# A nanobody at the surface of a Lacticaseibacillus capsid protein

How can one binder satisfy greasy side chains, charged side chains and exposed backbone within a single patch? That was the problem posed by this site on a putative minor capsid protein from Lacticaseibacillus, where an N-terminal segment, a short helix and several strands came together. The structures and outcomes described here all came from computation, and none was measured.

Target sequence: MSVIQPDRAWLNDTVTVERFLGEGDYNKPTYDKAITLAPVRVDLTKDFSGVGANRTIVANATVFLFAAYTAGYPDAIDDSWLQARLTFNDHQYKVVDWSSHEEPDSSAPFSIELKVI

Starting nanobody: QVKLEESGGGLVQAGRSLRLSCAASEHTSSNYILGWFRQAPGKERESVAVIFLGDGGTSYADSVKGRFTISRDNAKKTLYLQMNSLKPEDTAVYYCAAIRMLTMRVDSWGQGTQVTVSS

Predicted starting complex, target first:
């Protein structure tokens, strides 16, 4: 089983994330205190599901966190991160999906992927 | 599931150039890093150059910086390695690889193509 350790030089981005707390008065979204995640890697390529003409956009960008490098790396990630507001280079995105991976030889955190619209 | 296939290896004189190609038609997602690795006789496989499919960023081993260039033709979905100023120390089997960004697992290895650089 071939696993490659990520090179620190591959992570050169900074994002902030504000977790969604629900809608307040007038149906305005409210957010928790911003958390800075750095370094991360942001990929601005759109991601699709399906094939051909029936494909749909799954994400406008993907953000990769690595536990070995990313300051602010969360202790746990779950569905409370859905609808979070993610800011990258003064553009705001919404977290619509997440996945995580642990080290193969332990339950220690390894990486998180955030898909944003 | 499509296998990676390398081509373009051969015997060349030191100081000359060679271009390797790798068909990678199914690896188009920003979730992938594409790369060239090499293995010389009696040595472990080492990274040579990688390209991130999202922003097109690249990274090179110190031993090849300034001589080798990795690139991708997005229309042809083909990964290239331009190898200039070849040295006998570049003699190896060259492999292309697709690596999942999240796990750093190699999703696919090619079969390899031999590059031999004679002095």
């Amino acid at each position: 089983m071939s696993v490659i350790q990520p090179d620190r030089a591959w992570l050169n981005d900074t994002v902030t994330v504000e977790r969604f707390l629900g809608e307040g008065d007038y149906n305005k979204p409210t957010y928790d205190k911003a958390i800075t995640l750095a370094p991360v890697r942001v990929d601005l390529t759109k991601d699709f599901s399906g094939v051909g003409a029936n494909r749909t956009i799954v994400a406008n960008a993907t953000v990769f966190l690595f536990a070995a490098y990313t300051a602010g790396y969360p202790d746990a990630i779950d569905d409370s991160w859905l609808q979070a507001r993610l800011t990258f280079n003064d553009h705001q995105y919404k977290v619509v999906d997440w996945s995580s991976h642990e080290e193969p030889d332990s339950s220690a955190p390894f990486s998180i992927e955030l898909k944003v619209i | 599931q499509v296998k990676l296939e390398e081509s373009g290896g051969g015997l060349v004189q030191a100081g000359r150039s060679l271009r390797l190609s790798c068909a990678a038609s199914e690896h188009t997602s920003s979730n992938y890093i594409l790369g060239w690795f090499r293995q010389a006789p009696g040595k472990e496989r080492e990274s040579v150059a990688v390209i991130f499919l999202g922003d097109g960023g690249t990274s090179y081993a110190d031993s090849v910086k300034g001589r080798f260039t990795i690139s991708r033709d997005n229309a042809k979905k083909t990964l290239y390695l331009q190898m200039n100023s070849l040295k006998p120390e570049d003699t190896a089997v060259y492999y292309c690889a697709a690596i999942r960004m999240l796990t750093m697992r190699v999703d696919s290895w090619g079969q390899g193509t031999q590059v031999t650089v004679s002095s």

Residues are numbered sequentially along each chain, without an antibody numbering scheme. Each variant carried one substitution and was compared with the template, the best design up to that point.

## The CDR3 methionine and the CDR2 turn

Following M104F, the binder was predicted to bind more weakly. Its M104 had formed a backbone hydrogen bond with target I4 and nestled among target I4, P6, W10, F66 and F110. The variant had no reliable pose, so we can only infer that a rigid ring suited this pocket less well than a flexible chain.

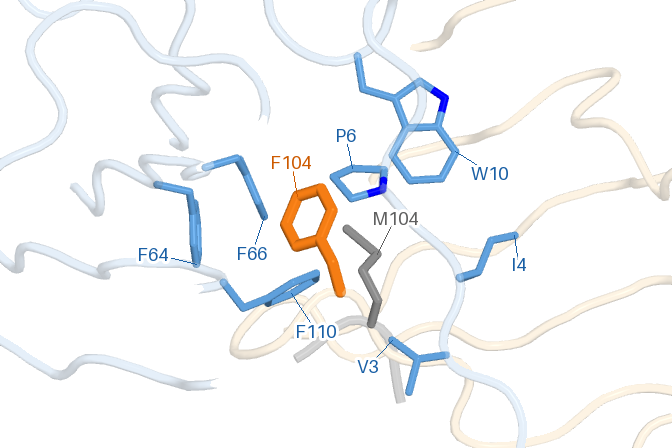
M104F near target I4, P6, W10, F66 and F110, with the old side chain gray, the new one orange and target residues blue. Only one of the repeated predictions is pictured each time, with dashes for its possible hydrogen bonds; only those that persist from model to model count as bonds in the text.

With G54R in place, the binder appeared to fall far behind the template. The backbone of G54, in CDR2, had hydrogen-bonded to target T45, and no convincing complex emerged with arginine. Glycine may have allowed a close approach or a turn geometry that arginine could not.

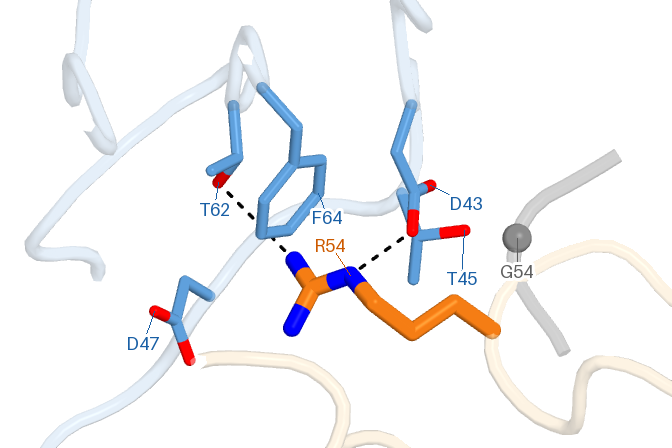
G54R beside target D43, T45 and D47.

The G57P variant was predicted to bind about as well as the template. G57 had only grazed target R41, whereas proline rested against target W10. Meanwhile the binder lost its G54 hydrogen bond to target T45, its D55 salt bridge with target R41 and its L102 contact with target E113. New packing may have offset these losses, and the substitution was not kept.

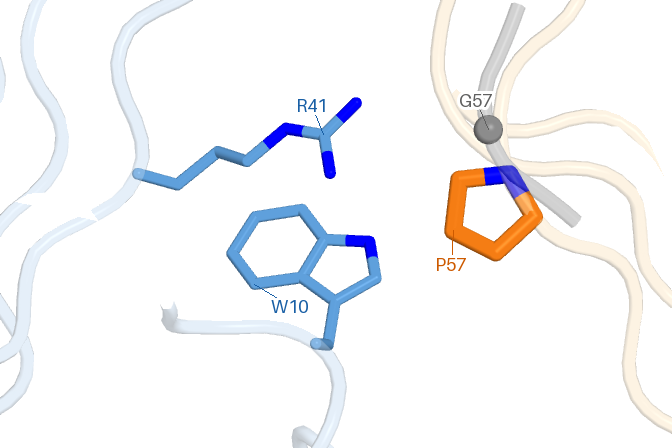
G57P with target W10 and R41.

L53R left predicted affinity essentially unchanged and was also set aside. L53, in CDR2, had no persistent target contact, and arginine merely brushed target T45, while binder I99 lost its packing against target I4. The new charge evidently found no useful partner.

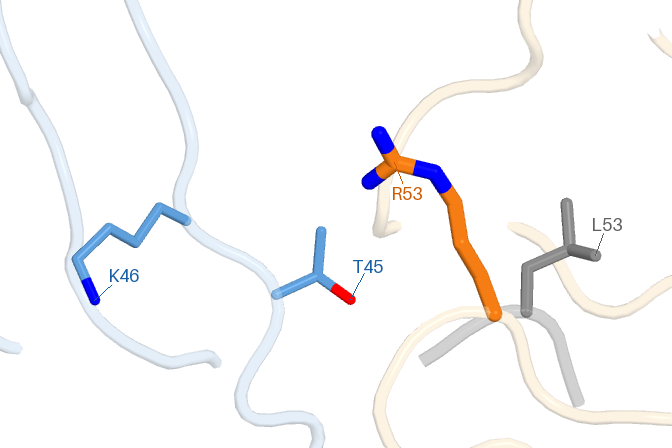
L53R near target T45 and K46.

## Around the target's tryptophan

When I33S was made, predicted binding dropped sharply. I33, in CDR1, had lain against target W10, and the serine variant could not be placed with confidence. A small polar side chain probably left the indole ring poorly covered.

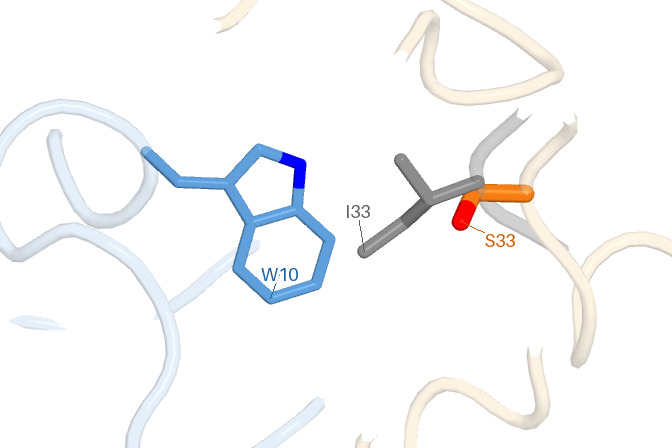
I33S next to target W10.

Following S59G, modelled binding was much weaker, with no dependable pose. S59, in CDR2, had only skimmed target W10, a contact too light to explain the result. Glycine may instead have loosened the local backbone.

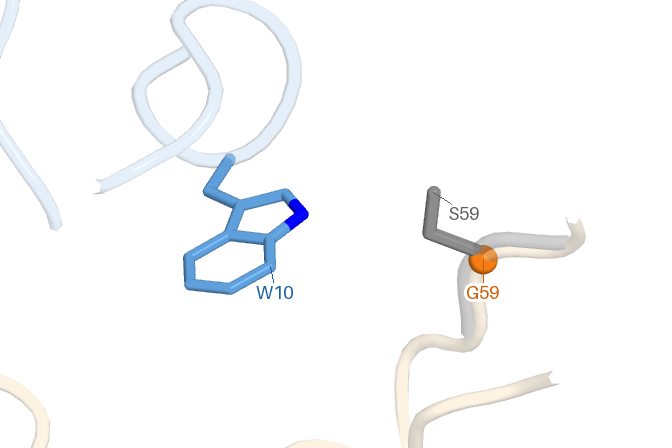
S59G near target W10, with the variant laid onto the earlier design's pose.

With F52W, the binder was predicted to underperform the template. F52, in CDR2, had packed against both target W10 and R41, and no clear binding arrangement survived the change. Tryptophan preserved aromatic character, but its larger ring may not have fitted between those neighbors.

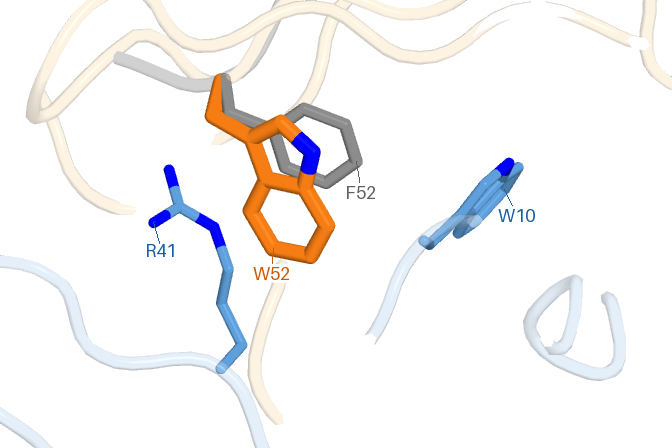
F52W with target W10 and R41.

## The target's N-terminus

The R105E variant was predicted to bind far better and became the template. In CDR3, R105 had leaned on target M1, whereas glutamate lightly touched target S2 and V3. Binder L102 gained packing against target F64, and binder V106 lost its contact with target I4. These shifts hardly accounted for so large a gain. One possibility is that a negative charge was more welcome beside the target's positively charged amino terminus.

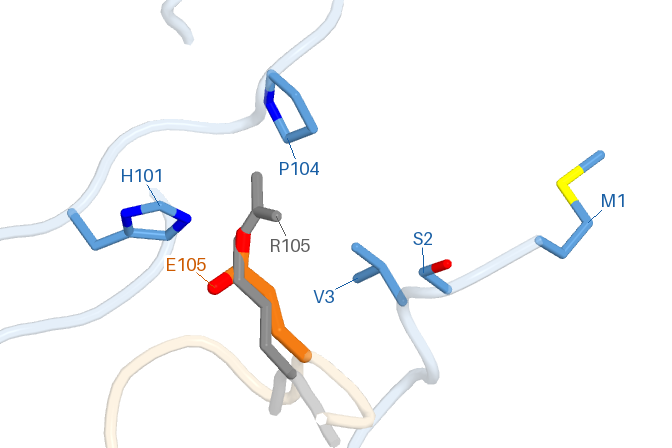
R105E near target M1, S2 and V3.

## The CDR1 edge and the hydrophobic face

S30R greatly lowered predicted affinity. S30, in CDR1, had just reached target D43, and although arginine might have paired with that acid, no trustworthy pose resulted. Its bulk or charge may have been awkward at this edge.

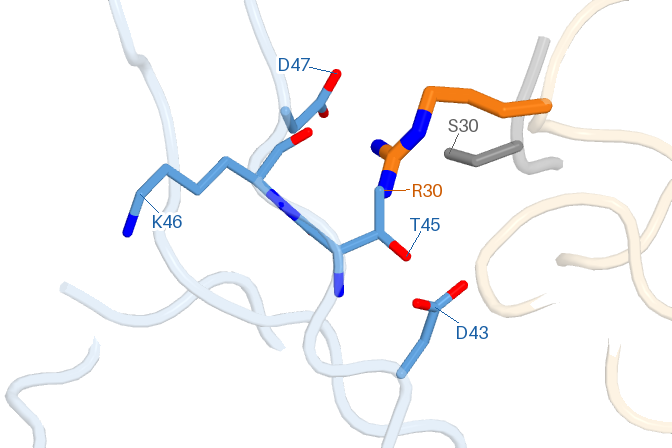
S30R near target D43, T45, K46 and D47, with the variant laid onto the earlier design's pose.

When F52I was made, computed binding fell steeply. The phenyl ring that had met target W10 and R41 was gone, and the complex became uncertain. Taken with F52W, this suggested that the position needed a flat ring of about phenylalanine's size.

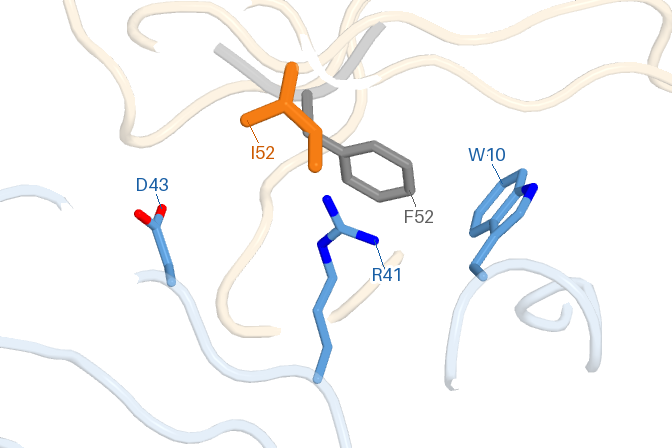
F52I near target W10, R41 and D43, with the variant laid onto the earlier design's pose.

Following I99L, the binder was expected to bind more weakly. Leucine at this CDR3 position still packed against target I4, as isoleucine had, and framework S47 gained a hydrogen bond to target D7. The contacts did not explain the decline, though moving the side-chain branch outward may have worsened the fit.

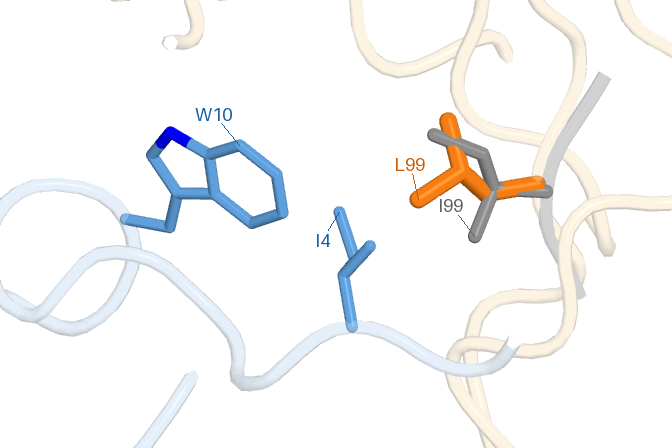
I99L with target I4 and W10.

With V50E in place, the modelled binder trailed the template by a wide margin. V50, in CDR2, had been part of the nonpolar surface against target W10, and the variant yielded no credible pose. Burying a carboxylate there would probably have cost hydration without supplying a counter-charge.

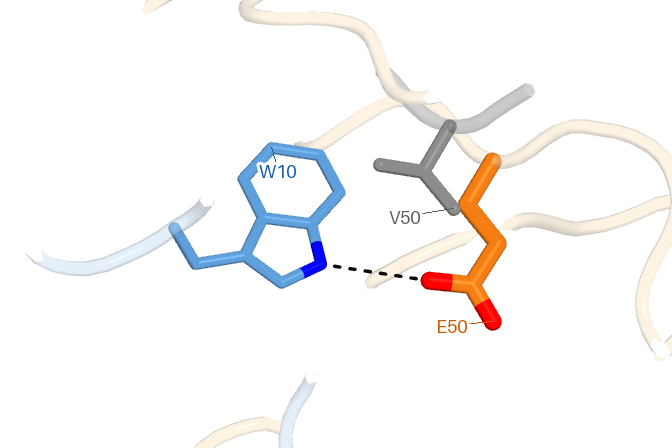
V50E beside target W10.

The I99V variant was predicted to bind better and became the template, retaining R105E. Valine kept the packing against target I4, and binder S47 gained a hydrogen bond to target D7. Because I99L had formed that bond too, it could not by itself explain the improvement. More plausibly, the position favored a compact side chain branched at the beta carbon.

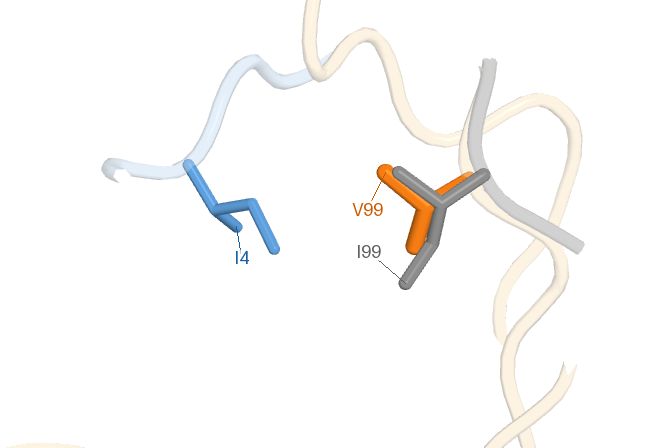
I99V against target I4.

S30R, tested on this new template, again cut predicted affinity severely. Here S30 had no lasting target contact, yet arginine still left the pose unresolved. Lost contacts therefore offered no explanation, and the cost probably came from what arginine introduced.

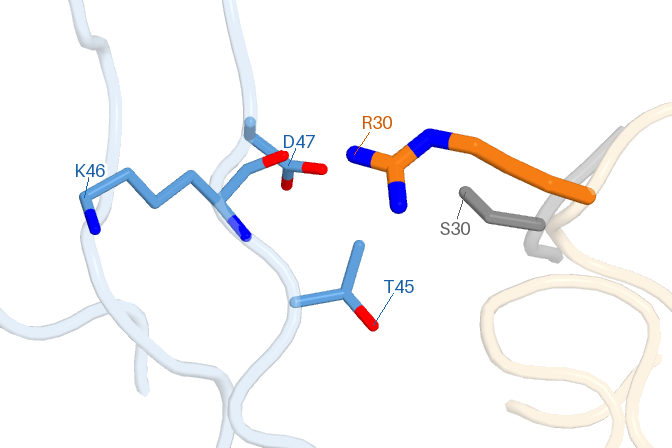
S30R near target T45, K46 and D47, with the variant laid onto the earlier design's pose.

## CDR3 and the neighboring loops

When T103Y was made, predicted binding went down a long way. Tyrosine packed against target H101, as this CDR3 threonine had, and binder L102 now touched H101 too. The contacts gave no clear cause, but the large ring may have strained the loop's fit.

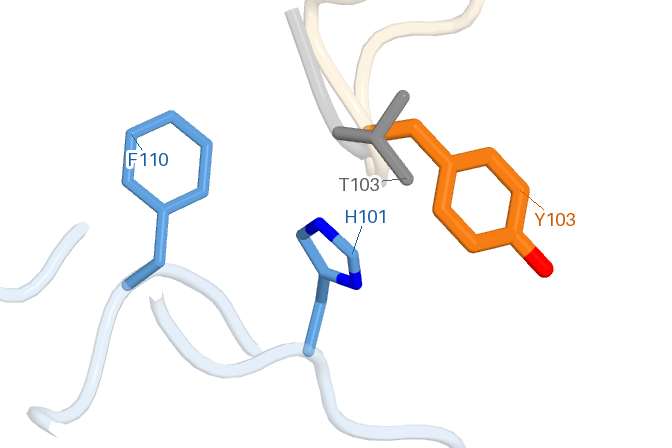
T103Y with target H101 and F110.

Following Y32H, the binder was predicted to bind more strongly, and this became the template, with R105E and I99V retained. Neither tyrosine nor histidine at this CDR1 position made steady contact with the target. Any benefit was presumably indirect, perhaps through the shape of the binder's loops.

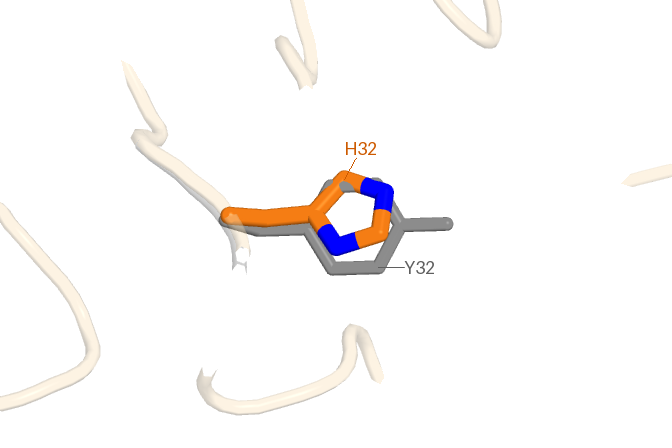
Y32H, with no target residue close enough to be drawn.

With T103I, the binder appeared to lag far behind the template in the prediction. Isoleucine kept the contact with target H101, but binder L102 gained packing on H101 while losing it on target S111 and I112. Both replacements for threonine were larger and drew L102 into contact with H101, suggesting that a small residue helped seat this loop.

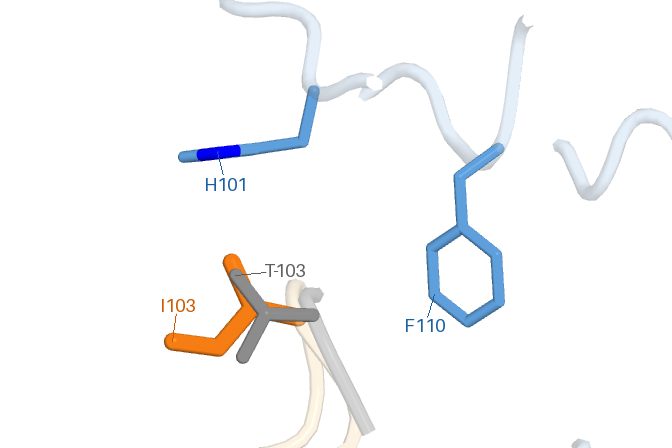
T103I with target H101 and F110.

The G57R variant was predicted to bind worse. Where glycine had scarcely met target R41, arginine formed a salt bridge with target D13 and a hydrogen bond to the backbone of target V42. It also brought positive charge close to R41, and binder D55 lost packing against target D43. Repulsion may have outweighed the new bonds, a penalty that the neutral proline had avoided.

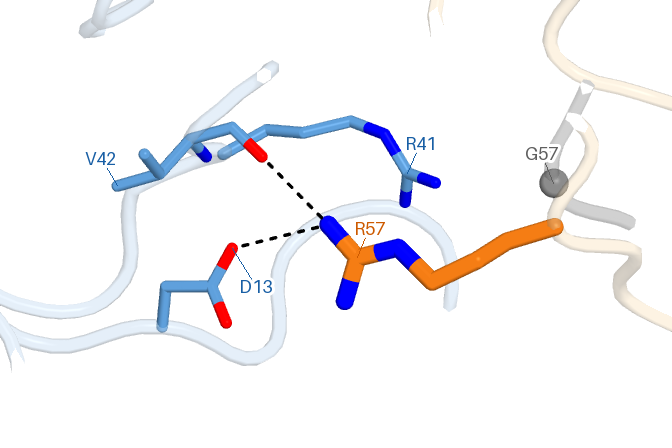
G57R among target D13, R41 and V42.

M104I lowered predicted affinity substantially. Isoleucine preserved the backbone hydrogen bond to target I4 and touched the same pocket residues as methionine, so the contacts did not explain the loss. Together with M104F, the result suggested that this pocket preferred an unbranched, pliable chain.

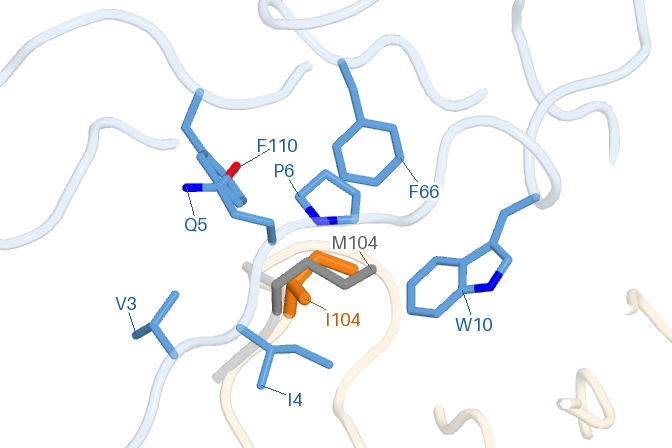
M104I among target I4, P6, W10, F66 and F110.

## The whole interface

The best design was Y32H/I99V/R105E. It was predicted to bind far better than the starting nanobody, and its interface was modelled with confidence.

Final sequence: QVKLEESGGGLVQAGRSLRLSCAASEHTSSNHILGWFRQAPGKERESVAVIFLGDGGTSYADSVKGRFTISRDNAKKTLYLQMNSLKPEDTAVYYCAAVRMLTMEVDSWGQGTQVTVSS

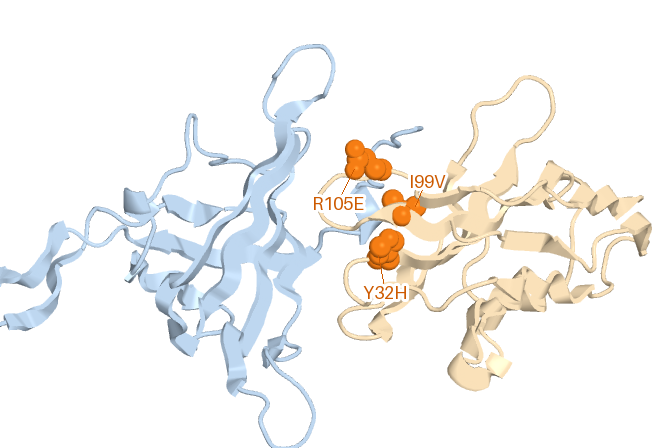
The final complex, with the target pale blue, the binder pale orange and the side chains that differ from the start as orange spheres.

The predictions favored a closely fitted hydrophobic center. Binder I33, F37, V50 and F52 covered target W10, while M104 occupied the pocket beside it. Methionine was preferred at binder position 104, phenylalanine at 52, and valine at 99, against target I4. Binder M101 and L102 extended the packing across the target's strands, although neither was varied.

Polar contacts framed that center. The backbones of binder M104 and V106 paired with the target's N-terminal segment, G54 bonded to target T45, and D55 formed a salt bridge with target R41. The predictions also favored glutamate at binder position 105, which packed against target M1 in the final model, along with a small threonine at 103 and histidine at 32.

They disfavored serine at binder position 33 or glutamate at 50, both facing target W10, as well as arginine at 30, 54 or 57, glycine at 59 and added bulk at 103. At this site, side-chain shape and charge appeared to matter more than adding contacts.